Design review of a minibinder against a Bacillota CBS domain-containing protein

A methionine near the end of a helix marks this site on the target, a CBS domain-containing protein from Bacillota. The starting minibinder meets it with both its second and third helices. All structures described here, and every gain, loss or neutral result, are computed rather than measured.

Target sequence: MKAKDFMHRNIIIARKDMTLKEAAVRMSDYKVSGLPVIDDEGNLIGIITDSDILKYRQKINLPEAMRLIEYFMEEIDPQSIEDNIRSILNEKVKDVMTTRLITVNEEALLGEIIRKFAEHHISRIPVVRGRKPVGIIAREDVTKIFALKY

Starting binder, the initial working design: NEYIEEEFEELIEKLKEFLEEVDPDEEEIKEYVEVLLKKARELQEAFKKIDDDDDSDFTKKKIKKMLKKIIKYLNIVKLYIELIRIFDILQ

Modelled complex:
């Protein structure tokens, strides 16, 4: 069994210059948790996941800032808080994505794919032909194959 | 400065309108806006008292700076709402 025999062929991609908001909307619209990222030539350069975006939830603590301004408004400069939020809103996929790609060739055998899921803590593996993404395999796709054997 | 009173009235009205627009389930955001509204009213009353004070120019500059800070904090709340919407659609 090869990657091309069970991969998802209608891949939903992100372009490198999309914002995190655009990528999040795309994940939600297509009900996927990760997007292969392409450059202007269509080459695979990374993958961005919902987990990558959700890591930003912890960077801003608005309730604590609120308590501080109630008592220390003169001492606190809001500009740094605003700059942090704007920095997150302006983040691009290329600046957040995983670039150490774990991929498989479309001719890769199931054993190789299983080993890559076992050796790397990843939920999805892009399938490539040369540098072009042609499919994607989720960890649950492999798990289903094993469940059928037992 | 006589225009400062108009700026306070405009800010207080914006904060009241924004408070009505906030999703009732966003209790932390409502509390933040209510703190901003409280501070705006306190500054407005402090400004009214200063018109009788010999040191009015320094104190008026300080109040004007704090007014601008409240406006910046309201903008921060708006940006924060945009940010949490990104996280909410991923759930």
């Amino acid at each position: 069994m090869k990657a091309k025999d069970f991969m998802h062929r209608n891949i939903i991609i992100a372009r490198k210059d999309m914002t995190l908001k655009e990528a999040a909307v795309r994940m939600s619209d297509y009900k996927v948790s990760g997007l292969p990222v392409i450059d202007d030539e269509g080459n695979l350069i990374g993958i961005i996941t919902d987990s990558d975006i959700l890591k930003y939830r912890q960077k801003i603590n608005l309730p604590e800032a609120m308590r501080l301004i109630e008592y220390f408004m003169e001492e606190i400069d809001p500009q740094s808080i605003e700059d942090n939020i704007r920095s997150i809103l302006n983040e691009k996929v290329k600046d957040v994505m995983t670039t150490r790609l774990i991929t498989v060739n479309e001719e890769a055998l199931l054993g190789e794919i299983i080993r890559k899921f076992a050796e790397h803590h990843i939920s999805r593996i892009p399938v490539v032909r040369g540098r072009k993404p042609v499919g994607i395999i989720a960890r649950e796709d492999v798990t289903k194959i094993f469940a059928l054997k037992y | 400065n006589e225009y400062i009173e108009e700026e306070f009235e405009e800010l207080i009205e914006k904060l009241k309108e924004f408070l009505e627009e906030v999703d009732p389930d966003e209790e932390e955001i409502k509390e933040y806006v209510e703190v901003l509204l409280k501070k705006a009213r306190e500054l407005q009353e402090a400004f009214k008292k200063i018109d009788d004070d010999d040191d009015s120019d320094f104190t008026k500059k300080k109040i004007k700076k704090m007014l601008k800070k409240i406006i910046k904090y309201l903008n921060i709340v708006k940006l924060y709402i945009e940010l949490i919407r990104i996280f909410d659609i991923l759930q």

With binder mutations p.Ile86Val and p.Ile89Asp, the predicted interaction suffers. Binder Ile86 rests on target Lys21, and Ile89 on target Ala24 and Val25, whereas their replacements only graze the surface. Reduced nonpolar contact is a likely cause, though neither mutation is tested alone. Both are dropped.

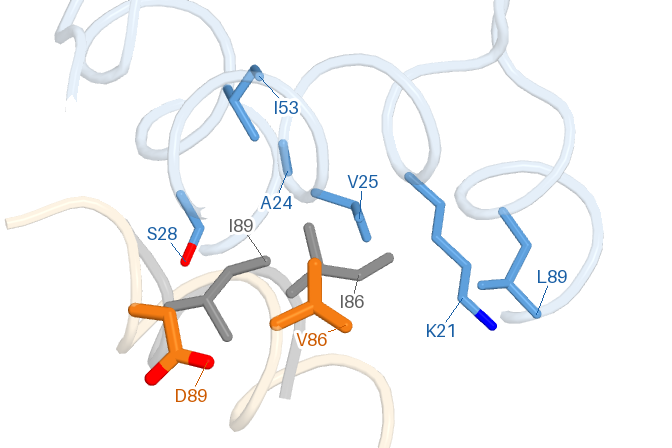
Mutations p.Ile86Val and p.Ile89Asp near target Lys21, Ala24, Val25 and Ser28, with old side chains gray, new ones orange and target residues blue. Each close-up shows one of several predicted models, with close polar atoms joined by dashes; the text counts only contacts that most of the models share.

The next candidate carries p.Ile89Leu, and predicted affinity is maintained. Leucine keeps target Val25 and trades Ala24 for Ser28, apparently an even exchange between similar side chains. The working design keeps isoleucine.

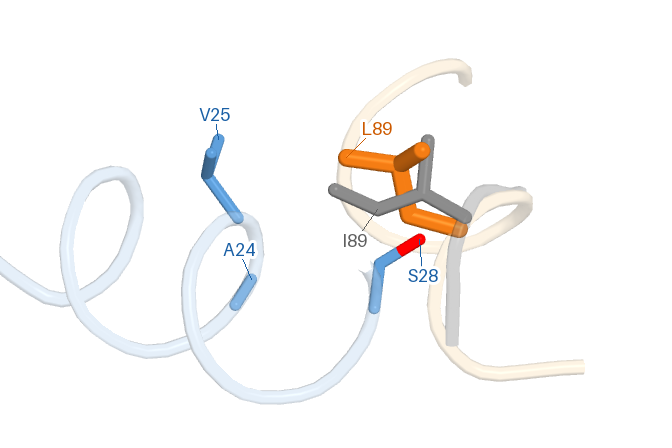
Mutation p.Ile89Leu beside target Ala24, Val25 and Ser28.

Together, p.Lys69Met and p.Tyr80Gly sharply reduce predicted binding. Methionine cannot make the lysine's hydrogen bonds to the backbone of target Met73, Glu74 and Ile76. Glycine removes the ring that lies against target Ile60 and Leu62, and may also loosen the helix. Neither is kept.

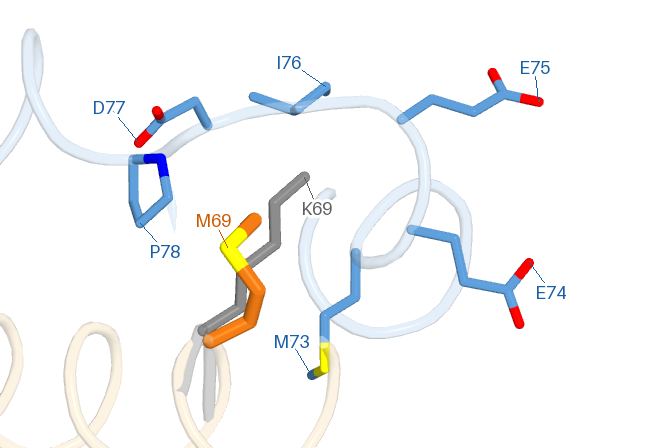
Mutation p.Lys69Met beside target residues Met73 through Pro78.

Combining p.Ile76Leu and p.Leu90Phe is expected to make the binder less potent than the working design. Binder Leu76 keeps target Ile81 and Glu82 but loses Pro78. Phenylalanine meets the same target residues as the leucine it replaces (Ala24, Met27, Asp50, Ile53 and Leu54), so its bulk reaches nothing new. The pair is set aside.

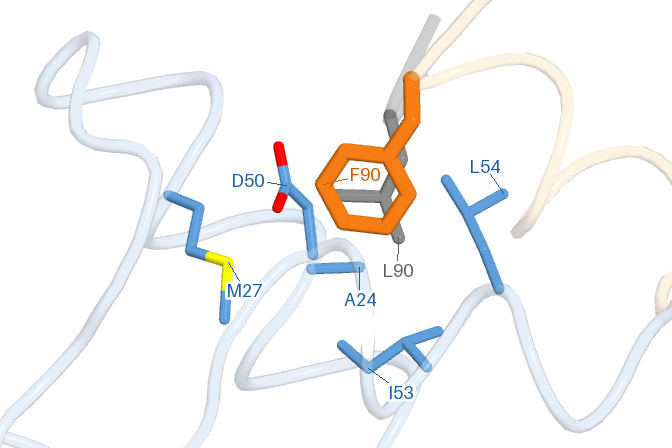
Mutation p.Leu90Phe among target Ala24, Met27, Asp50, Ile53 and Leu54.

With p.Phe87Tyr and p.Ile89Asn, the modelled interaction suffers. Tyrosine retains target Ile53, Leu54 and Arg57, and swaps packing against Tyr56 for a hydrogen bond to its backbone. Asparagine leaves target Ala24 and Val25 for Ser28. Added polarity may suit this largely nonpolar patch poorly, and the candidate is dropped.

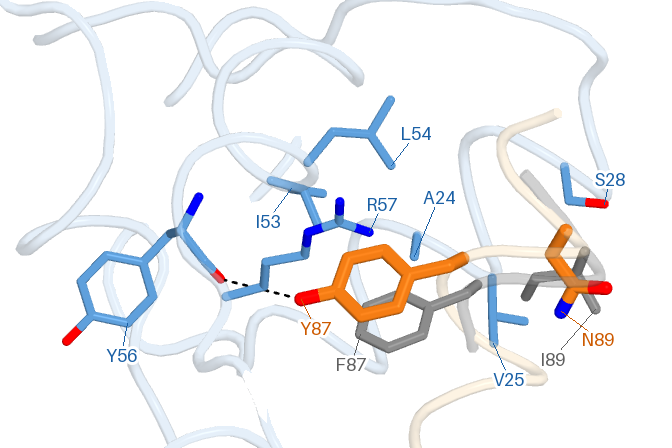
Mutations p.Phe87Tyr and p.Ile89Asn near target Ser28, Ile53, Leu54, Tyr56 and Arg57.

Next come p.Leu83Tyr and p.Ile89Gln, and computed affinity holds about level. Tyrosine keeps target Ile60 and Ile88, loses Leu89, and hydrogen bonds to the backbone of Tyr56, Arg57 and Ile60. Glutamine retains target Val25 but not Ala24. Gains and losses may cancel, and the working design stands.

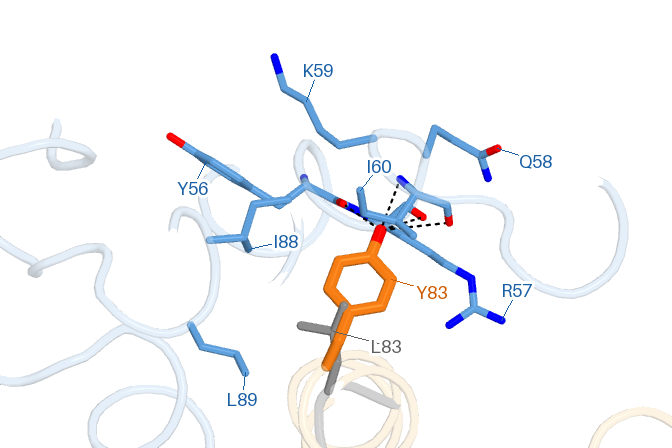
Mutation p.Leu83Tyr with target Tyr56, Arg57, Ile60, Ile88 and Leu89.

In this binder, p.Lys39Ile with p.Ile76Thr reduces predicted binding. Binder Ile39 still touches target Met73 but lacks the lysine's hydrogen bond to the Glu70 backbone. The smaller, more polar threonine keeps target Ile81 while losing Pro78 and Glu82. Either loss could matter, and neither mutation is kept.

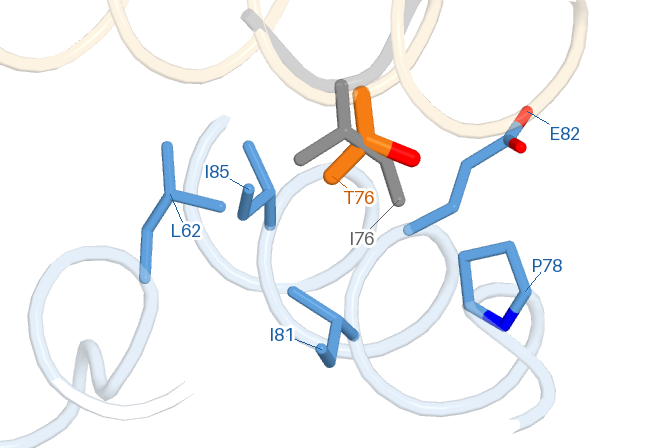
Mutation p.Ile76Thr near target Pro78, Ile81 and Glu82.

On its own, p.Lys69Thr is expected to leave the binder about as potent as the working design. Threonine rests against target Met73, giving up contact with Pro78 and the backbone hydrogen bonds to Met73, Glu74 and Ile76. Those bonds seem to bring little net benefit, perhaps because water can replace them. Lysine stays.

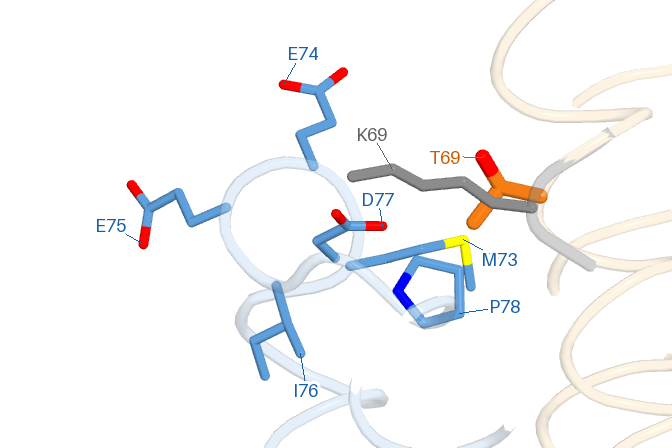
Mutation p.Lys69Thr beside target Met73, Glu74, Ile76 and Pro78.

With p.Tyr73Asp and p.Glu82Thr, the predicted interaction suffers badly. In the working design, binder Tyr73 touches target Ile69 and Pro78, and binder Glu82 touches target Leu89. The candidate cannot be placed reliably on the target, so its contacts are unknown. A charge facing nonpolar residues is one plausible cause. Both mutations are discarded.

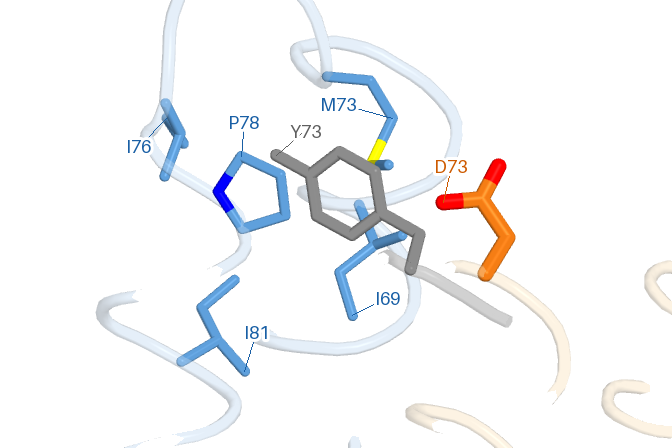
Mutation p.Tyr73Asp with target Ile69, Met73, Pro78 and Ile81.

Another candidate carries p.Leu83Gln, and predicted affinity worsens greatly. Leucine sits among target Ile60, Ile88 and Leu89, while glutamine reaches only Leu89. This hydrophobic cluster seems to need a substantial nonpolar surface, which leucine or a tyrosine ring offers and an amide does not. Leucine stays.

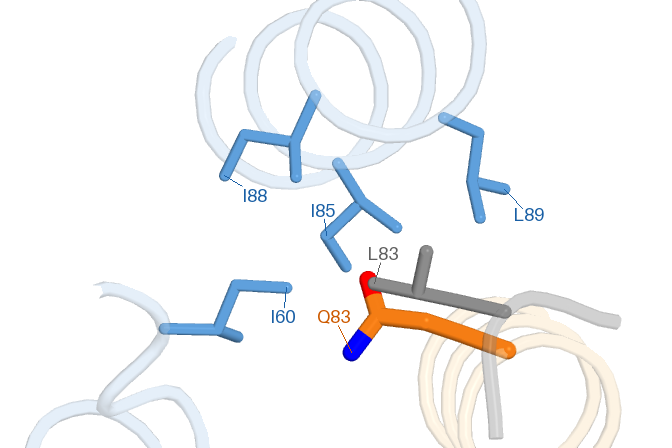
Mutation p.Leu83Gln among target Ile60, Ile85, Ile88 and Leu89.

Together, p.Tyr73Met and p.Asn75Arg boost predicted binding. Methionine preserves the tyrosine's nonpolar contacts with target Ile69 and Pro78. Where asparagine has no lasting partner, arginine forms a salt bridge with target Glu82, despite the nearby positive charge of target Arg86. Binder Lys72 also pairs with target Asp77. The new ion pairs may help, but the mutations' effects cannot be separated. This candidate becomes the working design.

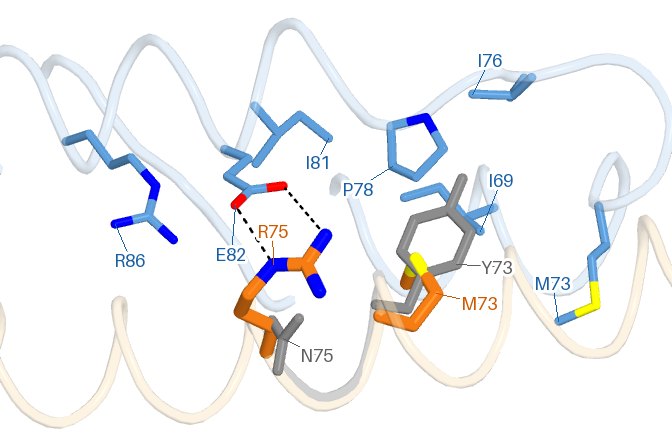
Mutations p.Tyr73Met and p.Asn75Arg near target Ile69, Pro78, Glu82 and Arg86.

Adding p.Arg75His and p.Phe87Val is expected to make the binder less potent than this new working design. Histidine loses the salt bridge to target Glu82. Valine keeps target Leu54 and Arg57 but appears too short to reach Ile53 and Tyr56. Both losses may contribute, and the pair is dropped.

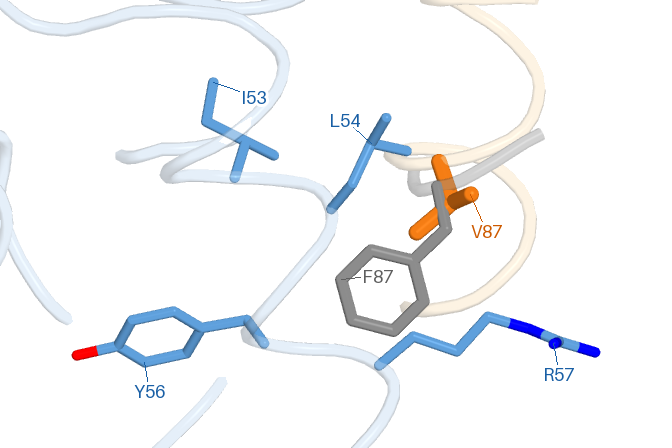
Mutation p.Phe87Val beside target Ile53, Leu54, Tyr56 and Arg57.

When p.Lys69Thr is tried alongside binder Met73 and Arg75, the predicted interaction benefits. Threonine again gives up the backbone hydrogen bonds and touches only target Met73. On the second helix, binder Tyr32 regains target Leu62, and binder Val35 moves from target Glu70 to Met66 and Ile69. This more hydrophobic seating may explain why a previously neutral mutation now helps, since the local contacts do not. Threonine joins the working design.

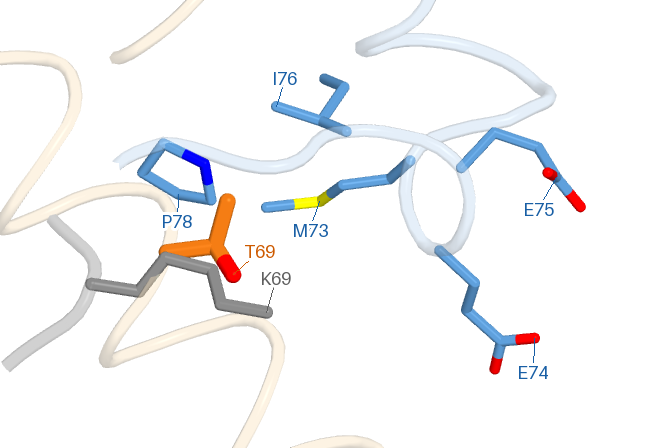
Mutation p.Lys69Thr with target Met73, Glu74, Ile76 and Pro78.

Next come p.Tyr32Trp and p.Ile76Lys, and computed affinity falls steeply. Beforehand, binder Tyr32 covers target Leu62, Pro63 and Met66, while binder Ile76 meets target Leu62, Pro78, Ile81 and Glu82. No dependable bound arrangement emerges for the candidate, so crowding by tryptophan and burial of the lysine's charge remain conjectures. Neither is kept.

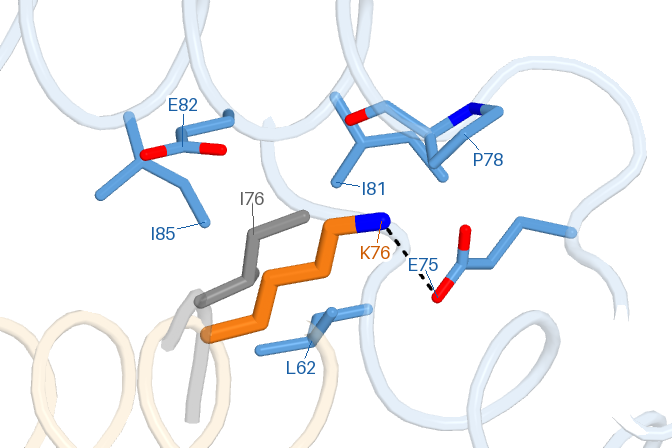
Mutation p.Ile76Lys with target Leu62, Pro78, Ile81 and Glu82.

In this binder, p.Leu83Met with p.Phe87Tyr reduces modelled binding. Methionine holds target Ile85 and Ile88 but loses Ile60 and Leu89. Tyrosine again hydrogen bonds to the target Tyr56 backbone, but lacks the phenylalanine's contact with Ile60. Thinner packing around that residue may be responsible. The working design is unchanged.

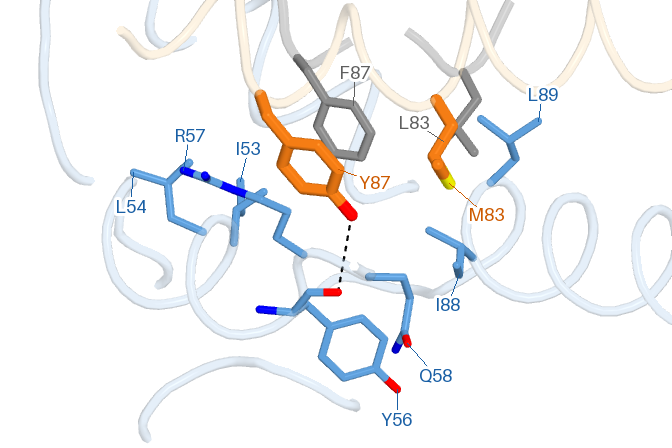
Mutations p.Leu83Met and p.Phe87Tyr near target Ile53, Tyr56, Arg57, Ile88 and Leu89.

The best design overall carries p.Lys69Thr, p.Tyr73Met and p.Asn75Arg. It is predicted to bind far better than the starting binder, with a confidently modelled interface.

Final sequence: NEYIEEEFEELIEKLKEFLEEVDPDEEEIKEYVEVLLKKARELQEAFKKIDDDDDSDFTKKKIKKMLKTIIKMLRIVKLYIELIRIFDILQ

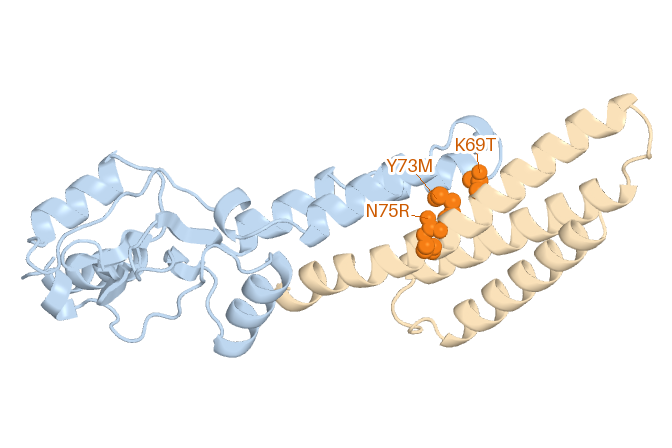
The whole final complex, with the target pale blue, the binder pale orange and side chains that differ from the start as orange spheres.

The predictions favor a hydrophobic face along the binder's third helix. The clearest case is binder Leu83, set among target Ile60, Ile85, Ile88 and Leu89, where glutamine is very costly and tyrosine is tolerated in one paired candidate. Paired mutations also support keeping binder Ile76 against target Pro78 and Ile81, Tyr80 against target Ile60 and Leu62, and Phe87 and Leu90 around target Ile53 and Leu54. On the second helix, binder Tyr32, Val35 and Leu36 cover the target surface around Met66, and binder Lys39 reaches target Met73.

Around this core, the predictions favor methionine at binder position 73 together with an arginine at 75 that reaches target Glu82, and in that setting a small threonine at 69. Binder position 89 accepts leucine as readily as isoleucine. They argue against shrinking the core side chains or placing charges against the nonpolar patches, though mostly on evidence from paired mutations, and they give no reason to trade hydrophobic packing for extra backbone hydrogen bonds.